# Side-chain replacements in a nanobody against a DUF4325 protein

The target, a DUF4325 domain-containing protein from Pseudomonadota: MSNKVICIAKNYSDTPAGRYYSDGSFSGERFREEFLYPALKDNEHVEINLDGTLGLGSSFLEEAFGGLIREKGMCLDDIKMKLEIISQRAVYKNRIWEYLEEAQLEKDR

The starting nanobody (VHH): QLQLVESGGGLVQAGGSMRLSCAASRNIADDLNGWHRQAPGKQRELVAKIYADLIAYADSVKGRFTISRDNTKNTVYLQMNSLKVEDTAVYYCAAIDFVEEKKYWGQGTQVTVSS

Predicted starting complex, target first:
């Protein structure tokens, strides 16, 4: 079983922001397309560590994670099987899983 | 909250079989359940996991180990066949509760495989 660990603060940015590529260099779309989705495709387990960032906005988180379902066609059950979120701040973990659940509900409509 | 208690470990000869059980203090049908192991001087590693009808195994145990779950007994099992000396470790049961977004661990059970 292959395992991948991505620390957003160290491997991407300690100040990620924005939704789309057009919003800046460290957007949610860019994180999803260049880091998160490839890791989930190539590995049986992926840990995303949020600690060390100076803040995580809703547009970044929703695009990066909700976009796995909305834009990449993954299903929530596969994401639950593969993805673990590491964060000292429970609010970010809660938001990520809420965005994923909402994206799945929209997909099923 | 969730309590997990492993049982079934012990001493077994190489080539033998052993079944581990993990009793949960509540219904676990909606959780991700897993078995991890830690050999002396090594990092804890994922051995097997189950969520709904999805199952995955570490490459080192594929074809020899089987994870299963009995939701009527709130119990997760690890059937270990064709055991090797390298399978010697403390085995831990784990669960991820997606409603609380928490990971829970058992206390571990020792498996020792002698040649």
């Amino acid at each position: 079983m292959s395992n991948k660990v991505i620390c957003i603060a160290k491997n991407y940015s300690d100040t990620p922001a924005g939704r789309y590529y057009s919003d800046g260099s460290f957007s949610g779309e860019r994180f999803r397309e260049e880091f998160l989705y490839p890791a989930l495709k190539d590995n049986e387990h992926v840990e995303i560590n949020l600690d060390g960032t100076l803040g995580l906005g809703s547009s970044f988180l929703e695009e990066a994670f909700g976009g796995l379902i909305r834009e990449k066609g993954m299903c929530l059950d596969d994401i639950k099987m593969k993805l673990e979120i590491i964060s000292q701040r429970a609010v970010y973990k809660n938001r990520i899983w809420e965005y994923l659940e909402e994206a799945q509900l929209e997909k099923d409509r | 909250q969730l309590q997990l208690v492993e049982s079934g470990g012990g001493l077994v000869q190489a080539g033998g079989s052993m079944r581990l059980s993990c009793a949960a203090s509540r219904n676990i049908a909606d959780d991700l359940n897993g078995w991890h192991r830690q050999a002396p001087g090594k990092q804890r590693e994922l051995v097997a996991k189950i969520y709904a009808d999805l199952i995955a195994y570490a490459d080192s145990v594929k074809g020899r180990f089987t994870i299963s779950r009995d939701n009527t007994k709130n119990t997760v099992y690890l059937q270990m066949n064709s055991l090797k000396v390298e399978d010697t470790a403390v085995y831990y049961c784990a669960a991820i509760d997606f409603v609380e977004e928490k990971k829970y661990w058992g206390q571990g059970t020792q498996v020792t495989v002698s040649s």

The site centres on the target's helical residues D77, K80 and M81. It also includes M1, E44 and E84, and a helical patch of K93, N94 and W97. The binder engages it with all three of its binding loops (CDRs) and part of its framework.

Numbering runs sequentially along each chain and follows no antibody scheme. All structures and binding outcomes here are computed predictions, not measurements. Each candidate is built on the current lead, initially the starting nanobody, and compared with it.

## F98Q

Does F98Q damage the interface?

Yes, predicted binding suffers. F98 in CDR3 rests against the target's K80 and W97, and with glutamine the binder cannot be placed reliably. A flexible, polar amide is probably a poor substitute for a ring beside tryptophan and the hydrocarbon stem of lysine.

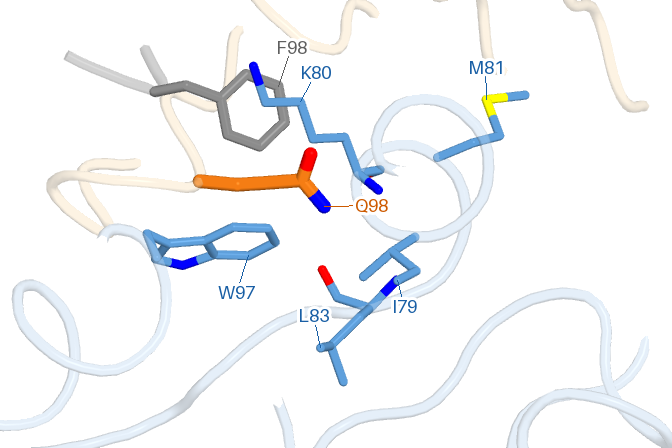
F98Q on the earlier design's pose near target K80 and W97, with the old side chain gray, the new one orange and target residues blue. Here and below, any dashes link polar atoms that lie close in one sampled model; the text goes by what most predictions agree on, which may be fewer bonds.

## A56W

Does A56W help, hurt or make no difference?

It makes little predicted difference, so alanine stays. A56 in CDR2 only grazes the target's M1, E44 and M81. Tryptophan lies against E44 and hydrogen-bonds to it, but binder L46 loses contact with target M1. The gain and loss may cancel.

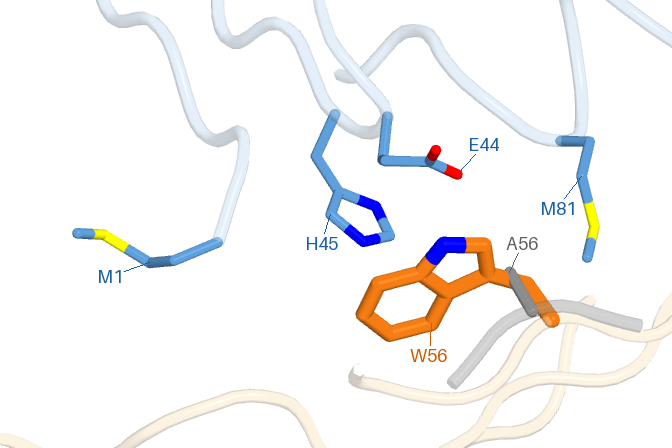
A56W beside target M1, E44, H45 and M81.

## Y51K

What is the call on Y51K: keep, cut or indifferent?

Cut; modelled binding worsens. Y51 in CDR2 sits against the target's D77 and K80, hydrogen-bonding to K80. The lysine candidate has no dependable binding mode, perhaps because it gives up both the ring and its hydroxyl.

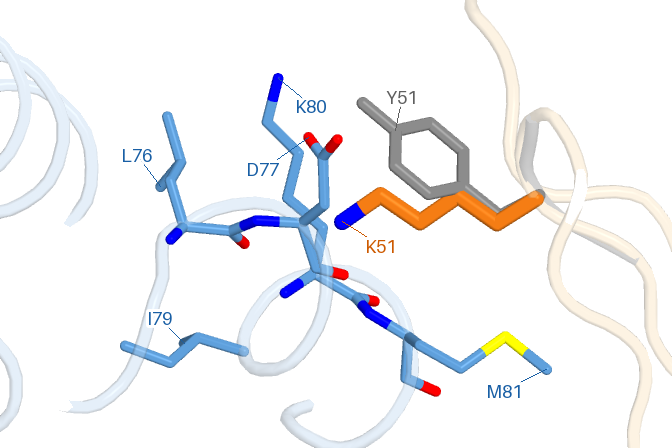
Y51K on the earlier design's pose, with target D77, K80 and M81.

## K103Y

Is K103Y harmful or helpful?

Very harmful, by prediction. K103 in CDR3 forms a salt bridge with the target's E84, and tyrosine leaves the binder's placement uncertain. A neutral ring cannot supply that charge pairing, which plausibly accounts for the drop.

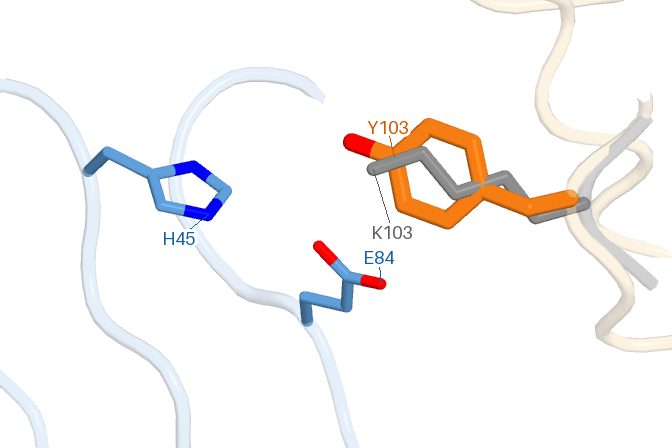
K103Y on the earlier design's pose, with target H45 and E84.

## L54M

Is L54M favourable or unfavourable for binding?

Strongly favourable in the model, and this candidate becomes the current lead. Both side chains at this CDR2 position touch the target's D77 and M81, so the differences lie elsewhere. Binder Y51 switches its hydrogen bond from target K80 to D77 and gains contact with M81. Binder L46 reaches target H45, while binder E101 stops resting against target K93. Unbranched, flexible methionine may let its neighbours settle more closely.

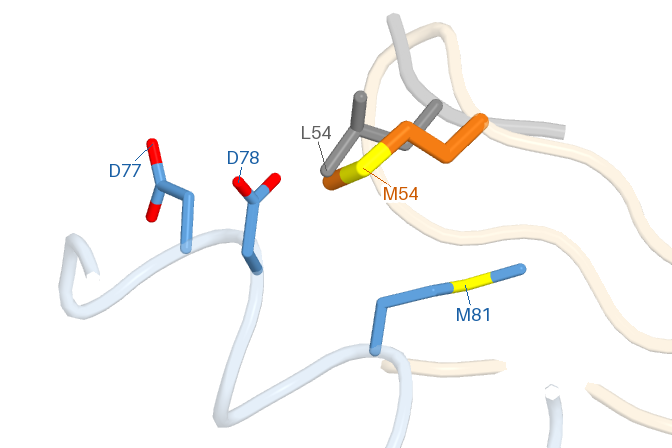
L54M beside target D77, D78 and M81.

## L32F

Should the L32F candidate bind worse than the current lead?

Yes, it is expected to bind far worse. L32 in CDR1 makes a hydrophobic contact with the target's M81, and phenylalanine yields no convincing complex. Since both residues are nonpolar, the ring's size or rigidity is the likely problem.

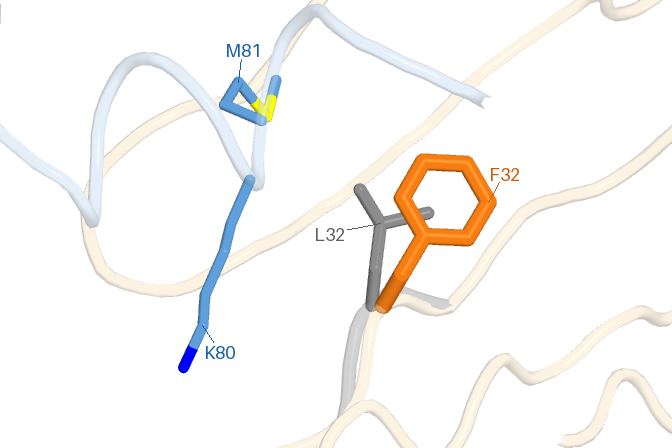
L32F on the earlier design's pose, with target K80 and M81.

## L32W

Does L32W weaken the interface?

Yes, predicted binding suffers greatly. The binder shifts, and W32 meets the target's H45 instead of M81. Framework residue D59 also loses its hydrogen bond to the backbone of target M1. Together with L32F, this suggests that the space beside M81 fits leucine better than an aromatic ring.

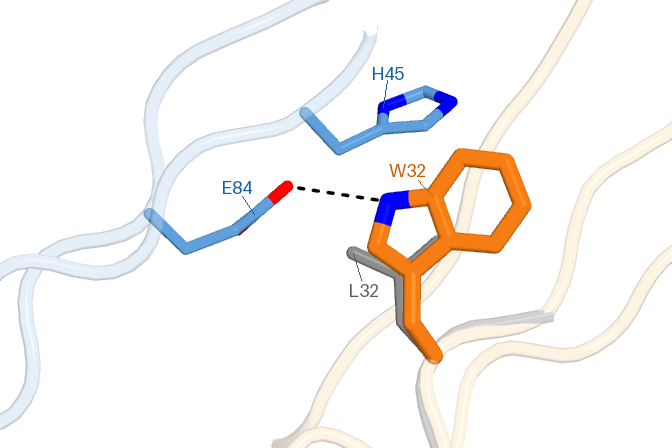
L32W near target H45 and E84, with the old binder laid onto the new pose.

## A56M

How does A56M rate: helpful, hurtful or neutral?

It hurts modelled binding. In the current lead, A56 touches the target's M1. Methionine contacts target E44 and M81 instead, and the backbone hydrogen bond between binder Y57 and target M1 disappears. The new contacts apparently fail to repay a looser hold on the target's N-terminus.

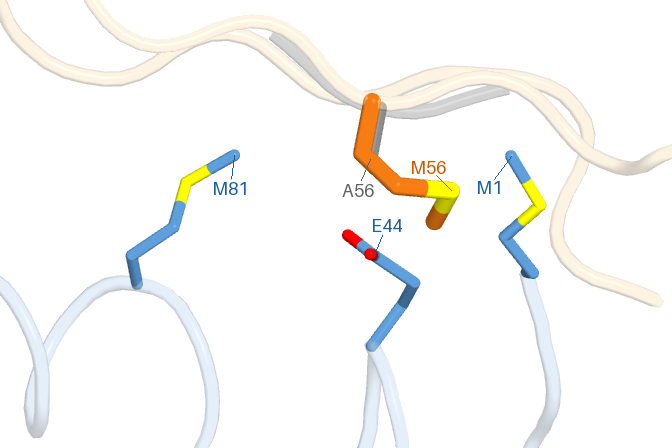
A56M beside target M1, E44 and M81.

## Y51F

Is Y51F one to keep, one to cut or a matter of indifference?

Cut; computed binding worsens sharply. Y51 now lies against the target's D77, K80 and M81 and hydrogen-bonds to D77. Phenylalanine removes only the hydroxyl, yet no trustworthy arrangement emerges. That points to the hydrogen bond as an important part of tyrosine's contribution.

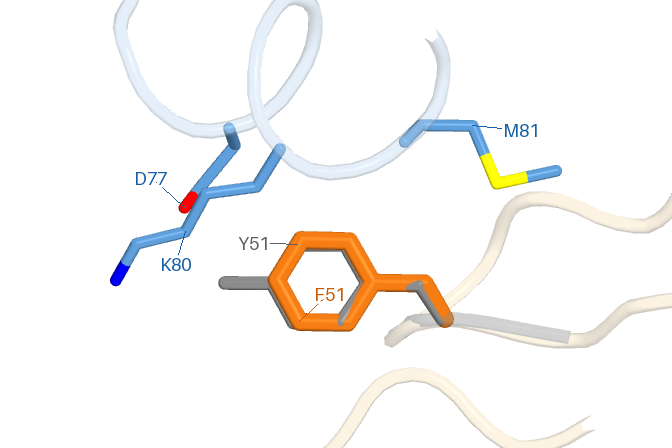
Y51F on the earlier design's pose, with target D77, K80 and M81.

## K49V

Does K49V do harm or good?

Considerable harm, according to the prediction. K49 in CDR2 hydrogen-bonds to the target's H45 and to the backbone of E44 and M81, while also leaning on M81. With valine, the binder's position is unresolved. A short, nonpolar side chain can make none of those bonds, which probably explains the loss.

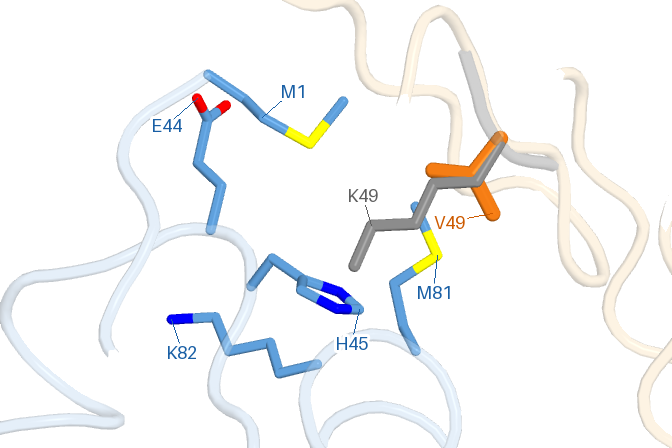
K49V on the earlier design's pose, with target E44, H45 and M81.

## I55Y

Does I55Y favour or disfavour binding?

Neither; it looks neutral in the model, and isoleucine stays. Both residues at this CDR2 position merely brush the target's M81, so the larger ring seems to find nothing more to hold.

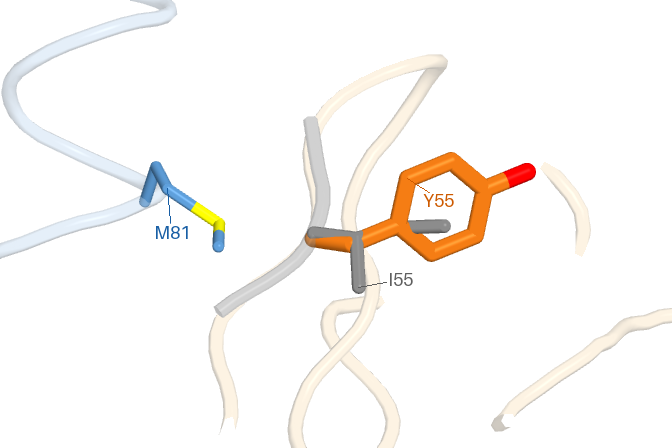
I55Y near target M81.

## A52K

Is the A52K candidate expected to bind worse than the current lead?

No, it is predicted to bind better, and it takes over as the current lead. A52 in CDR2 has no lasting contact with the target. Lysine extends to the target's D77, lying against it and forming a salt bridge. Its length and positive charge appear to put an idle position to work.

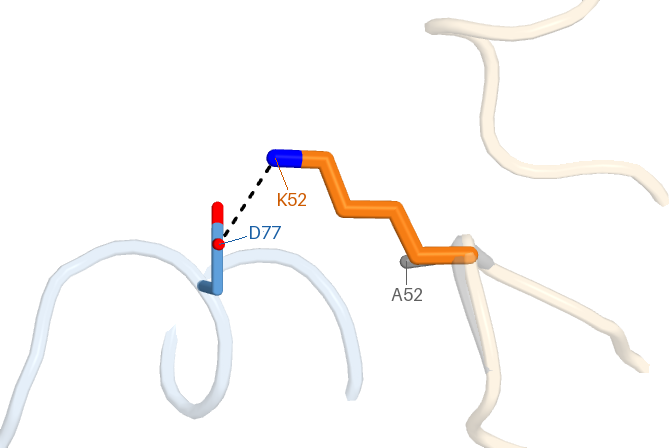
A52K beside target D77.

## A56V

Does A56V damage the interface?

Yes, binding is predicted to suffer. Valine keeps alanine's contact with the target's M1 and adds E44 and M81, but binder K49 loses contact with M1. Each larger residue tried here costs another binder residue a contact with M1. Only tryptophan breaks even, on an earlier lead, possibly through its added hydrogen bond.

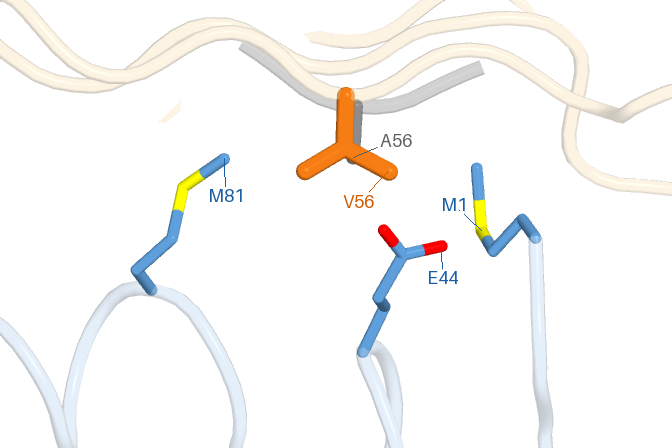
A56V beside target M1, E44 and M81.

## E101N

Does E101N in the binder help, hurt or leave things level?

It helps predicted binding and joins L54M+A52K in the current lead. The CDR3 glutamate rests against the target's N94 and W97. Asparagine keeps the W97 contact, hydrogen-bonds to N94 and bonds through its backbone to target K93. A shorter, neutral amide that can both donate and accept hydrogen bonds seems to suit this helix.

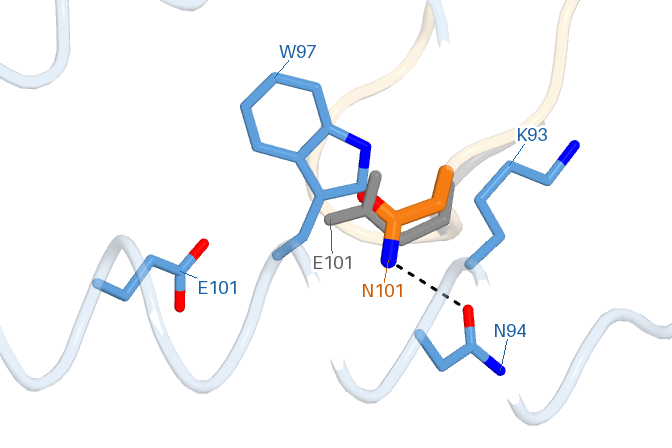
Binder E101N beside target K93, N94, W97 and the target's own E101.

## Y57F

What is the verdict on Y57F: keep, cut or indifferent?

Indifferent; modelled binding is flat, and tyrosine stays. This CDR2 residue bonds to the target's M1 backbone to backbone, and phenylalanine does the same. Unlike the hydroxyl of binder Y51, this one looks dispensable.

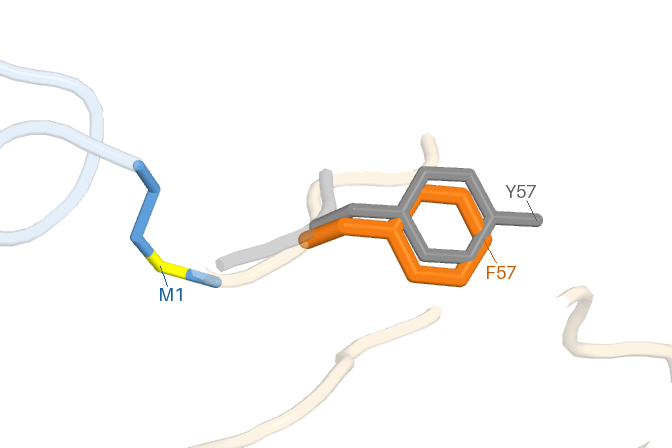
Y57F beside target M1.

## I55T

Is I55T harmful or helpful?

Neither, by prediction, so it is not carried forward. Threonine, like isoleucine, only skims the target's M81. A salt bridge appears between binder K62 and target E44, and the contacts do not explain why it brings no clear benefit.

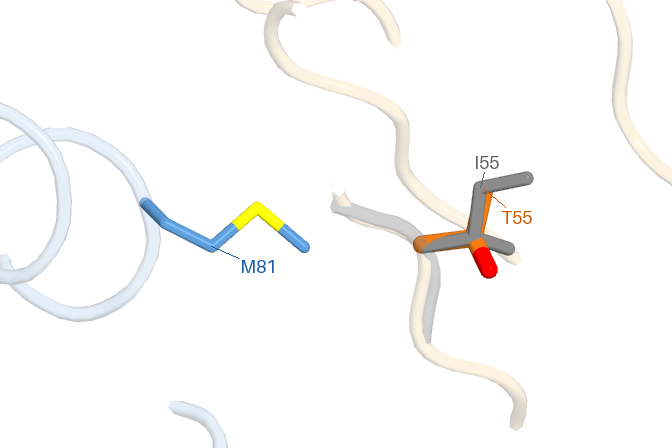
I55T near target M81.

## Y51V

Is Y51V favourable or unfavourable?

Highly unfavourable for computed binding. Valine still touches the target's M81 but gives up K80 and D77, including the hydrogen bond. Binder L46 and K49 lose target H45, and binder A56 loses target M1, although binder M54 gains target D78. All the replacements of Y51 are consistent with a need for both ring and hydroxyl.

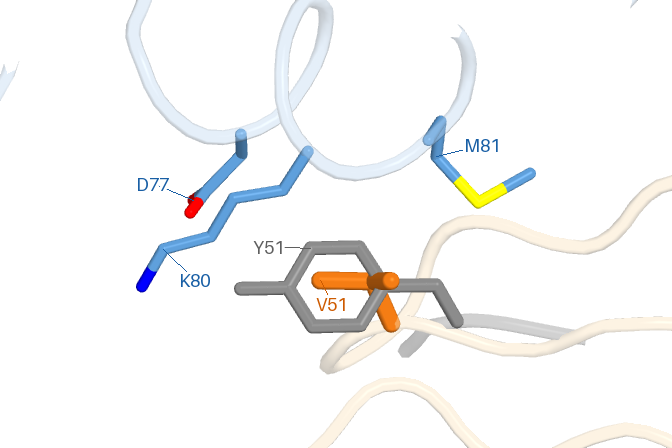
Y51V beside target D77, K80 and M81.

## N33V

Should the N33V candidate bind worse than the current lead?

No, it is expected to bind about the same, and asparagine stays. Neither residue at this CDR1 position keeps up contact with the target, which probably explains the tolerance.

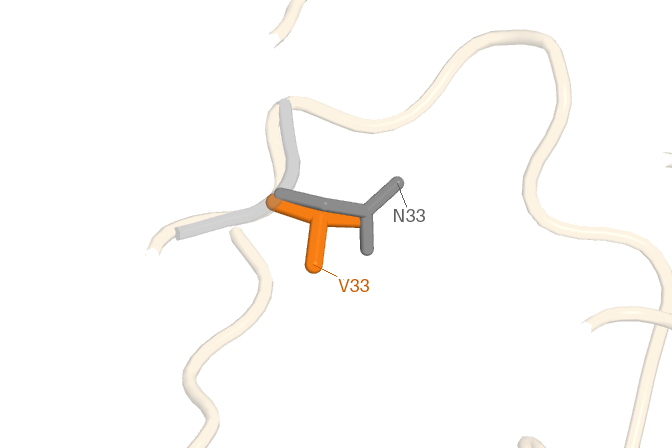
N33V, with no target residue close enough to be drawn.

## The overall best design

The best design carries L54M+A52K+E101N: QLQLVESGGGLVQAGGSMRLSCAASRNIADDLNGWHRQAPGKQRELVAKIYKDMIAYADSVKGRFTISRDNTKNTVYLQMNSLKVEDTAVYYCAAIDFVENKKYWGQGTQVTVSS

It is predicted to bind far better than the starting nanobody, and its interface is modelled with confidence.

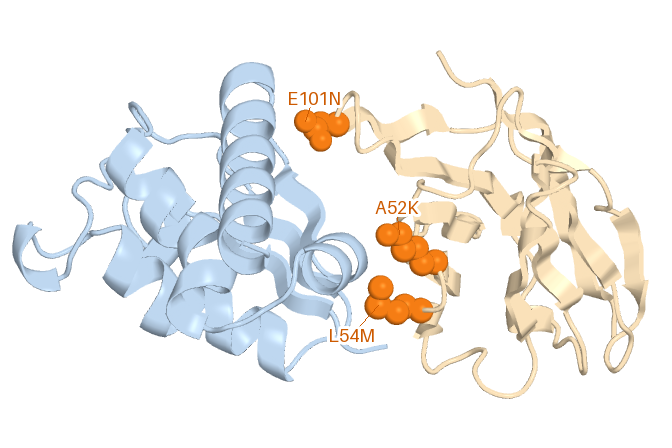
The whole final complex, with the target pale blue, the binder pale orange and the side chains that differ from the start as orange spheres.

## What does this target want from a binder?

The predictions favour a close fit around the target's D77 and M81. Binder Y51 supplies a ring and a hydrogen-bonding hydroxyl, M54 a flexible nonpolar chain, and K52 a positive charge for D77. Binder L32 gives M81 an aliphatic partner, while the long, polar K49 bonds to target H45 and the nearby backbone.

In CDR3, they favour aromatic F98 against target K80 and W97, neutral N101 beside target N94, and positive K103 opposite target E84. At the target's M1, a small residue at binder position 56 appears to preserve the contacts made by binder L46, Y57 and D59.

The models argue against aromatic bulk at binder position 32, methionine or valine at 56, and giving up the chemistry of K49, Y51, F98 or K103. Positions 33, 55 and 57 tolerate the replacements tried but gain nothing clear from them. An added contact is best judged alongside whatever it displaces elsewhere in the interface.